# A minibinder at the helical face of Anaerofustis GTP pyrophosphokinase

The starting design is a 77-residue minibinder that lays its helices 1 and 4 against a largely helical surface of GTP pyrophosphokinase from Anaerofustis. Every structure and binding outcome here is a prediction from modelled complexes, with nothing measured.

Target sequence: MDINSPMIKKAINLAFNAHEGQTDKGGMAYIMHPFYIESKLNEEDEIITALLHDTLEDSNLTKEDLLNEGFSTDIIEAIDTLTKKQDDYFDYIYKVKKNDLARKIKLLDLKHNMDLTRLEKITNKDIKRNERYKKAIEILNGDYK

Starting binder: MKLTESDKRFFRAILLGLEVNGRITEEQAEAIARQFFPYENGDFDLDDLLSFFPEENRAEFKELMKAFFKYVEKENQ

The two are predicted to dock like this:
């Protein structure tokens, strides 16, 4: 990762502002999640997509805002694909599967969210959600052989 | 605790986020990075890192560093 990239710096700034004051289920600052995901990636478009992947869902940022900031349409399309639209969960996962960039980011997102050790208390709802995430991972990996 | 290359990138992203959002200056980010990275394989003192932060921003940095080590500790254990 070239953290000196102007577009990566812009994505970091936007993500930091977009998630200010938000916490995850474990009570930690939500911005840690996109920073953690991008730290596992090496390509600029992947890093930017990971940084911004929840901003359309969890902030006031729009696709037009991202376009005006100069992000590529491929990145914006991947972020839009990653943004849930009231569809059935597995219908959403199949849409993500069709976009290679979105698919790669979602796999990392799911593996991170399945880590129950981040939670102080694990509920039956957390376990049931992990089973759904495991199935989603299987769908996204598909018949990859 | 031993930091992977991805852990180091994670820490750099946190510092850059604080810098571009005006919580620390570029000089302060550089000083914090210089103090942090030589000690990733040995003893590390959070209070030493906090001393480079403006006093008004130390609480925020402390909470981010708690979260950072929680992420890193669980992945590497």

On helix 1, binder F10, A13 and I14 cover the hydrophobic patch formed by target M32, F35 and Y36, while L18 and N21 meet target F16. Helix 4 brings A67, K70 and Y71 against target M28 and ends with E75 beside target K40. Each candidate is made from, and compared with, the parent sequence, meaning the best design so far. Mutations always refer to the binder.

## Helix 4 and the far end of helix 1

Grafting L18V/K70R onto the parent sequence is predicted to loosen its grip. In the parent, L18 touches target F16 and K70 lies along target M28, but the candidate cannot be placed reliably. Valine is shorter and less suited to helices than leucine, which could matter, though neither mutation can be blamed alone.

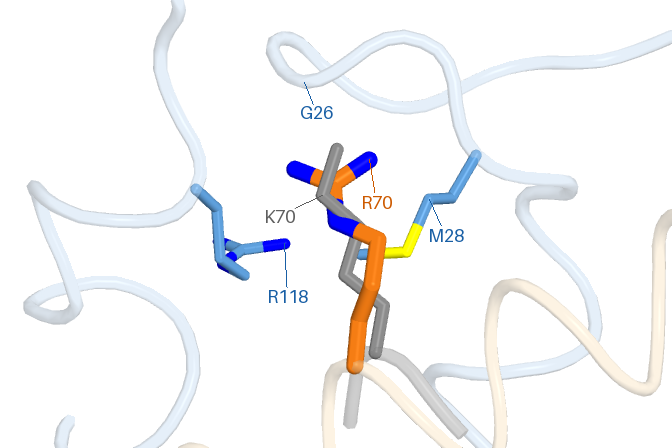
K70R near target G26, M28 and R118, with the old side chain gray, the new one orange and target residues blue. Only one of the repeated predictions is pictured each time, with dashes for its possible hydrogen bonds; the text follows the consensus of the predictions, so the two can differ.

For Y71T, the computed verdict is weaker binding. The tyrosine on helix 4 spans target M28, M32, Y36 and H112, whereas threonine reaches only Y36. Binder K70 also loses target M28. A small side chain probably leaves too much of this broad surface uncovered.

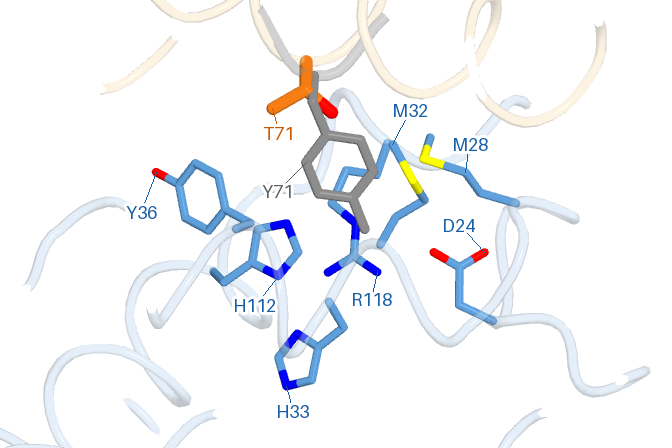
Y71T among target D24, M28, M32, H33, Y36, H112 and R118.

The bottom line on N21D/E75Y is poorer predicted binding, with no dependable placement. Binder N21 had hydrogen-bonded to target N13 and N17, and E75 had a hydrogen bond to target Y36 and a salt bridge to K40. Aspartate lacks asparagine's donor group and tyrosine lacks glutamate's charge, so either could be responsible.

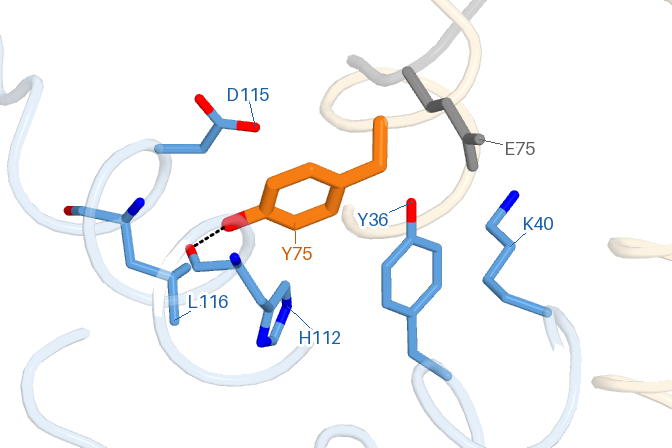
E75Y with target Y36, K40, H112, D115 and L116.

## Helix 1 along target F35 and E38

Modelled with the target, A13T/L16I appears to be a stronger binder. Alanine touched only target F35; threonine adds I12 and E38 and hydrogen-bonds to E38. I16 keeps target I3 and I12 but lets go of K9. Binder R9 also gains target I3, plus a salt bridge and backbone hydrogen bond to E38. Threonine's methyl and hydroxyl seem suited to this boundary between greasy and polar surface, though the credit belongs to the pair. This becomes the parent sequence.

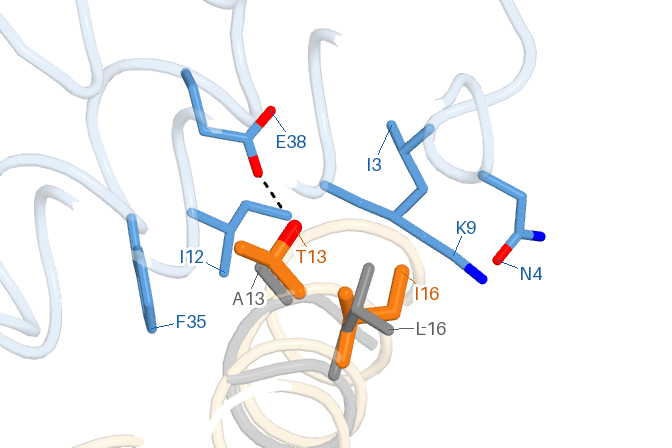
A13T/L16I beside target I3, N4, K9, I12, F35 and E38.

Adding F10M/V20P weakens the modelled hold. Methionine keeps target F35 and Y36 but misses M32, which the phenylalanine ring covered. Proline still touches target N13, yet neighbouring binder N21 loses its hydrogen bond to N13 and its contact with F16. Proline cannot donate a backbone hydrogen bond, so it may distort the helix end.

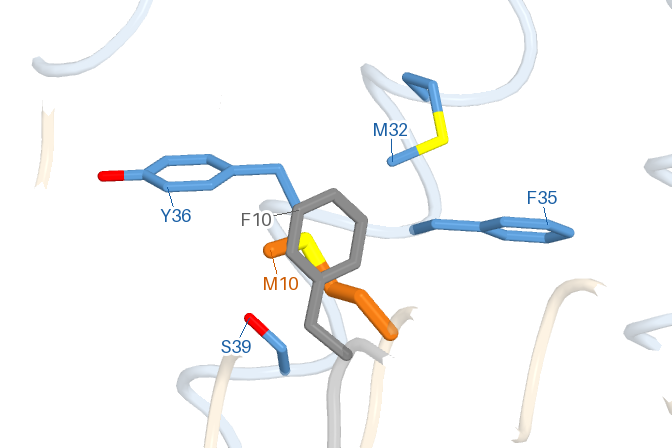
F10M against target M32, F35, Y36 and S39.

The predicted verdict on S6Q/T13L is much weaker binding. Serine's hydrogen bond to target K40 gives way to a glancing glutamine contact. Leucine reaches target I3 and S39 but loses F35 and the E38 hydrogen bond, and binder R9 loses its bonds to the backbone of target E38 and S39. The larger side chains may crowd this polar network.

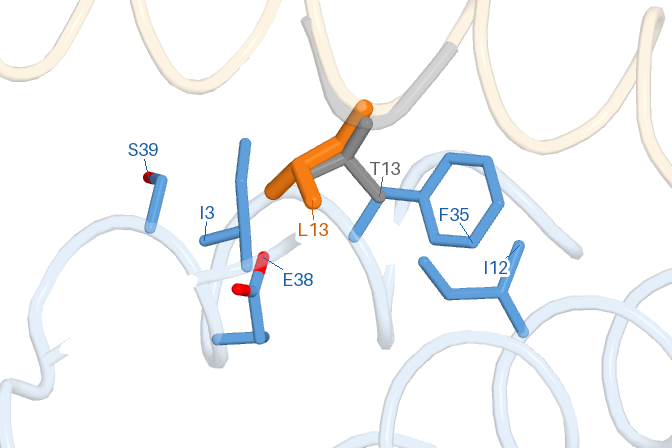
T13L with target I3, I12, F35, E38 and S39.

## Helix 4 and its partners on helix 1

K74Q comes out with predicted binding essentially unaffected, and the parent stays. Glutamine retains the contact with target R118 but gives up lysine's salt bridge to D115, suggesting that this charge pair contributes little.

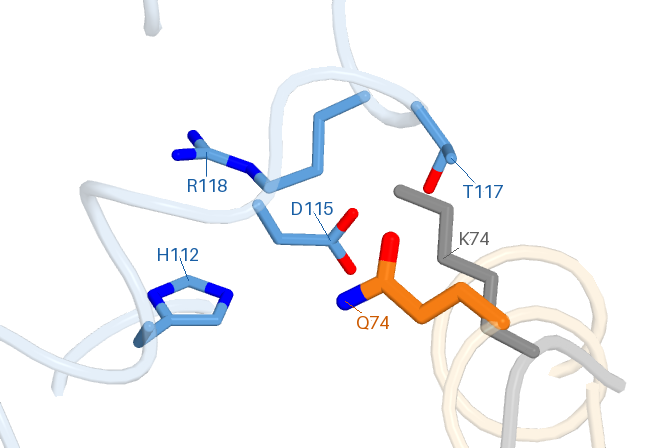
K74Q near target H112, D115, T117 and R118.

In the model, L18G/L64R looks like a far weaker binder and has no trustworthy pose. Glycine removes the side chain that met target F16 and tends to destabilize helices. Arginine puts a charge where L64, on helix 4, only grazed target A29 and M32.

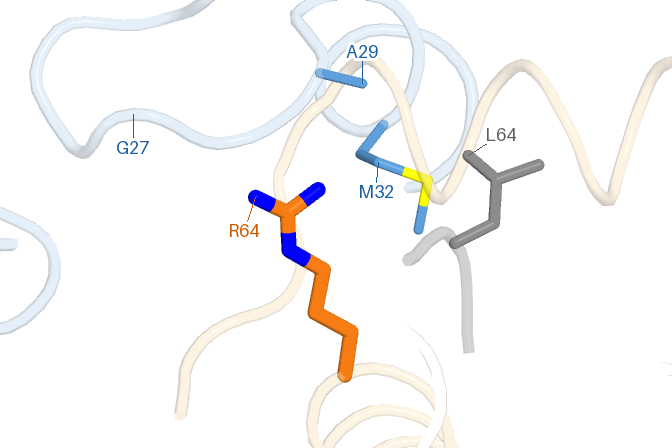
L64R, overlaid on the earlier design's pose, near target G27, A29 and M32.

Putting L18K/L64I into the parent is also expected to loosen its grip sharply, again without a reliable placement. The change at 64 is mild this time, which casts suspicion on replacing the leucine beside target F16. Valine, glycine and lysine at 18 all accompany losses, but each comes with a second mutation.

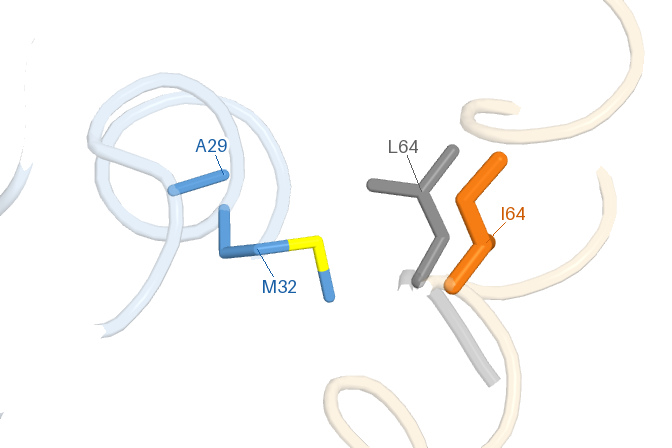
L64I beside target A29 and M32.

For I14T/E75D, the computed verdict is improved binding, and both mutations are carried forward. T14 touches target M32 as isoleucine did, and D75 preserves glutamate's hydrogen bond to target Y36 and salt bridge to K40. Elsewhere, binder K70 gains a hydrogen bond to the backbone of target T117, while R23 loses target F16. The shorter side chains may let the helices settle better, but their own contacts do not explain the gain.

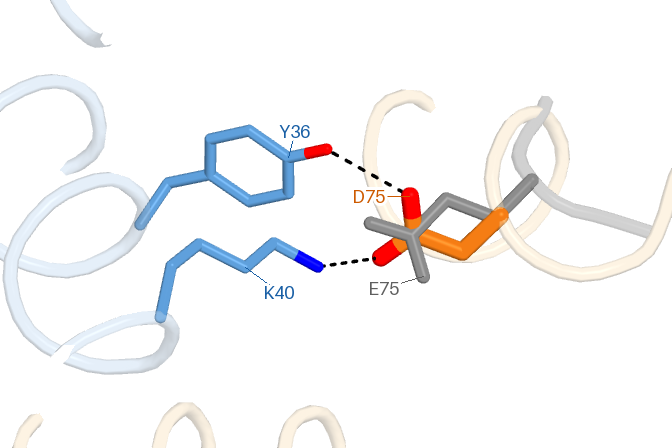
E75D with target Y36 and K40.

R9K/Y71H ends up with far poorer predicted binding. Lysine keeps contact with target S39 and a bond to the L41 backbone, but loses I3, the E38 salt bridge and the backbone bonds to E38 and S39. Arginine's guanidinium can serve more partners at once. Histidine hydrogen-bonds to target H112, but gives up M32 and the bonds that Y71 makes to target D24 and R118 in this parent.

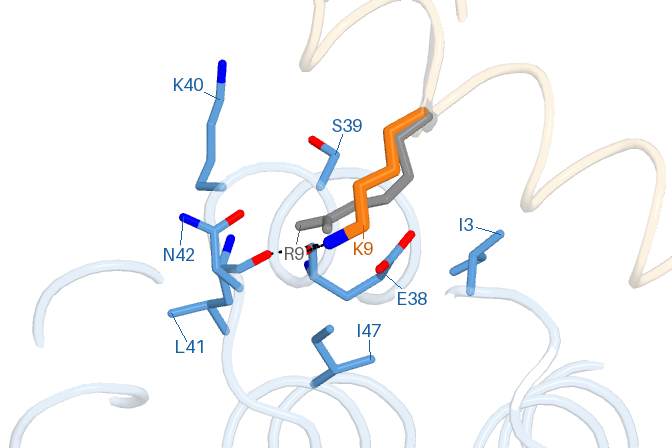
R9K near target I3, E38, S39, K40, L41, N42 and I47.

The modelled L64V/Y71F complex points to a much weaker binder. Valine still meets target M32, and phenylalanine still covers M32, Y36 and H112. Without the hydroxyl, however, the hydrogen bonds to target D24 and R118 vanish. Binder T14 and K70 also lose target M32 and T117, respectively. Threonine, histidine and phenylalanine at 71 together suggest that both tyrosine's ring and its polar tip matter, although only threonine is tried alone.

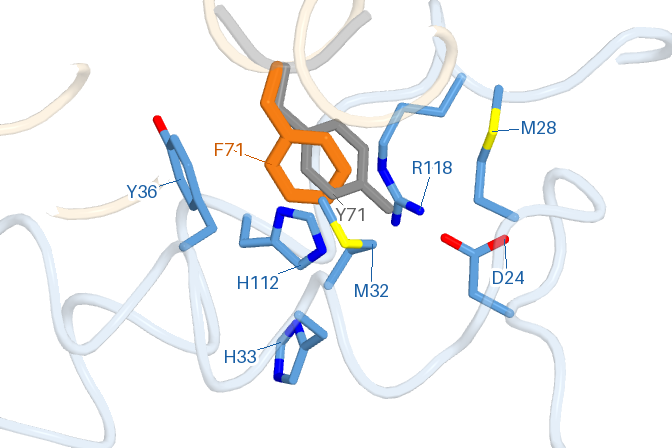
Y71F among target D24, M28, M32, H33, Y36, H112 and R118.

Introducing T14W/N21Y is predicted to weaken the grip greatly, and the complex cannot be modelled with confidence. Large rings replace a threonine against target M32 and an asparagine that touched target F16 and bonded to N17. Crowding at either site is plausible.

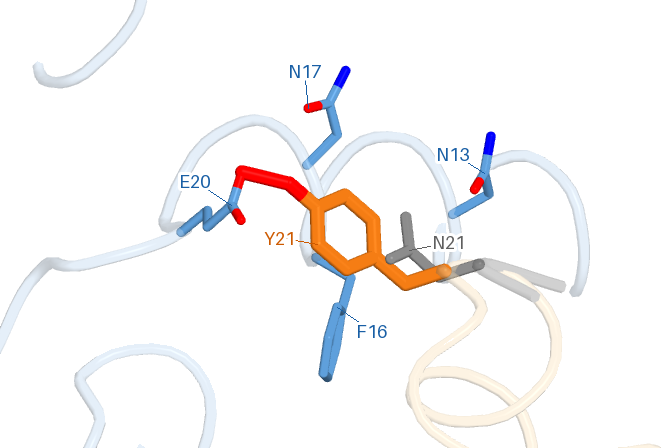
N21Y beside target N13, F16, N17 and E20.

The modelled verdict on F68Y is much worse binding. This helix 4 phenylalanine only skims target M32, while tyrosine contacts Y36. On helix 1, S6 and R9 lose hydrogen bonds to target K40 and S39, and T14 loses M32. The added hydroxyl may disturb how the binder's helices sit together.

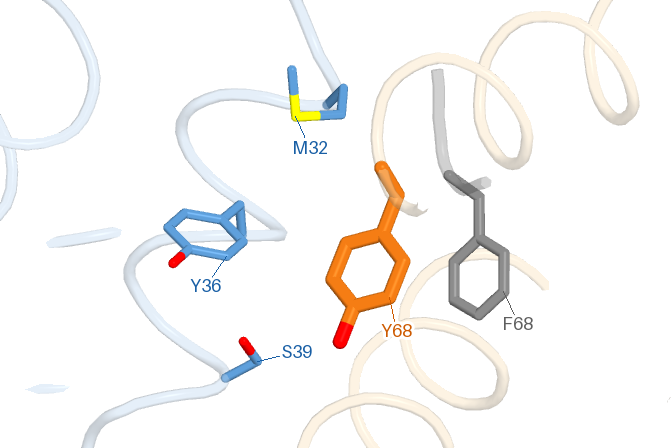
F68Y with target M32, Y36 and S39.

## Helix 2 and the flanks of helix 4

The upshot of E60Q is no real change in predicted binding, so it is not kept. Glutamate brushes target F16, and glutamine brushes F16 and E20. Charge seems unimportant at this fringe of helix 4.

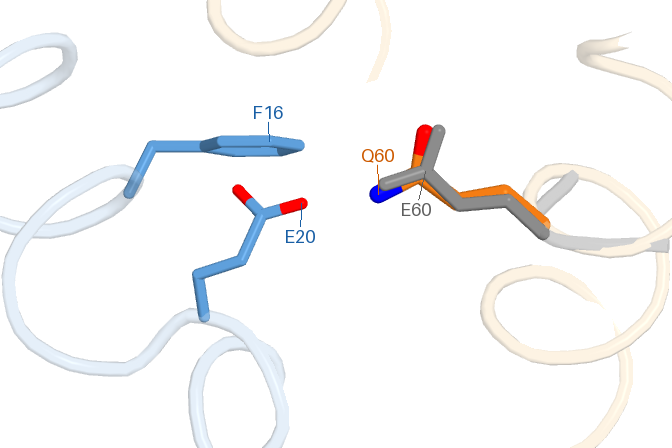
E60Q near target F16 and E20.

Modelled in complex, P38A seems a stronger binder and becomes the parent sequence. Neither residue has a consistent target contact at this helix 2 position, so the interface offers no explanation. Alanine suits helices better than proline and may steady the binder's fold.

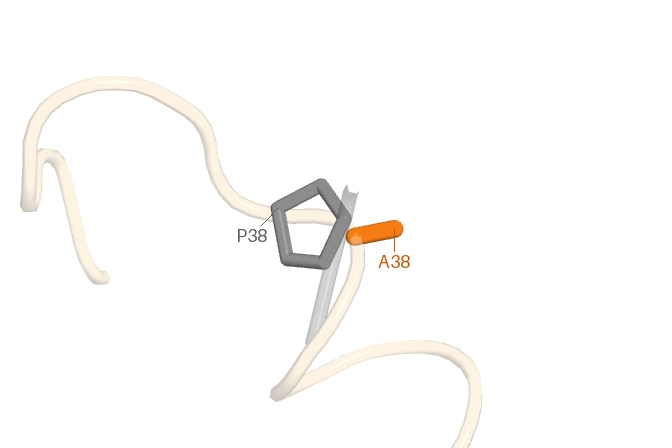
P38A, with no target residue close enough to draw.

Grafting A67V/K70F onto this parent loosens the predicted grip. Valine touches target M28 and M32 just as alanine did. Phenylalanine keeps target M28 and R118 but cannot make lysine's hydrogen bond to the T117 backbone. Binder K66 loses target M28, and Y71 loses its bond to target D24, so the added bulk may shift helix 4.

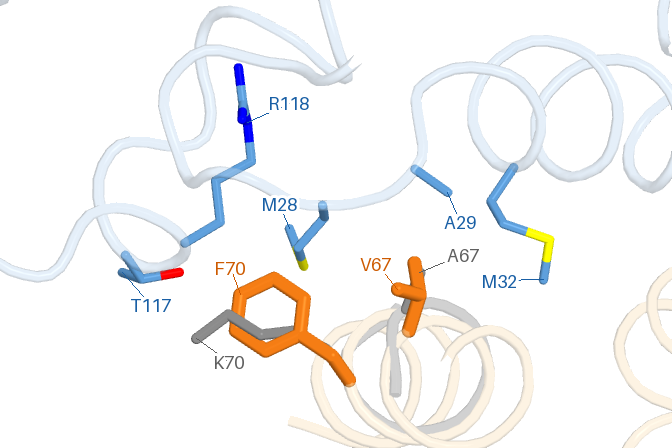
A67V/K70F against target M28, A29, M32, T117 and R118.

For E60Q on the parent that now carries A38, the computed verdict is steady binding. Where glutamate only brushed target F16, glutamine rests against it and hydrogen-bonds to target E20. The added contacts bring no clear benefit, and E60 stays.

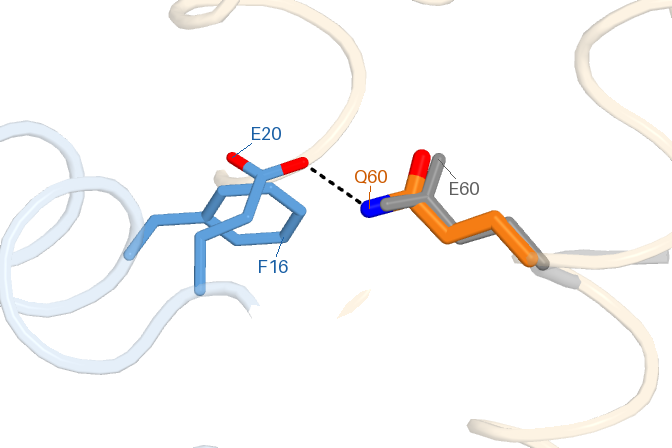
E60Q in the A38 background, with target F16 and E20.

## The whole interface

The best design carries A13T/I14T/L16I/P38A/E75D. It is predicted to bind far better than the start, with a confidently modelled interface.

Final binder: MKLTESDKRFFRTTLIGLEVNGRITEEQAEAIARQFFAYENGDFDLDDLLSFFPEENRAEFKELMKAFFKYVEKDNQ

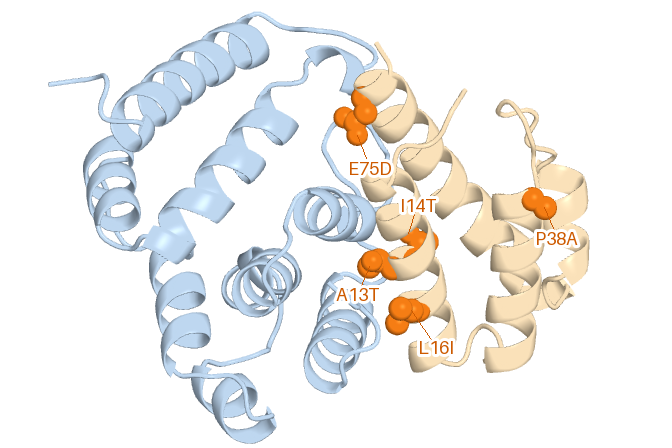
The final complex, with the target pale blue, the binder pale orange and side chains changed from the start as orange spheres.

The predictions favor aromatic cover over target M32, F35 and Y36, supplied by binder F10 and Y71, with the tyrosine hydroxyl reaching target D24 and R118. Around target E38 to L41, they favor arginine at binder 9 and small hydroxyl-bearing residues at 6 and 13. Hydrophobic residues at 16 and 18 meet target I3/I12 and F16, and asparagine at 21 pairs with target N13 and N17. Helix 4 does best with alanine at 67, lysine at 70 and an acid at 75 facing target K40. Much of this evidence comes from paired mutations, so individual preferences remain tentative.

Binder positions 60 and 74 tolerate glutamine. The models argue against replacing Y71, adding a hydroxyl to F68, putting large rings at 14 and 21, or introducing glycine or proline into helix 1.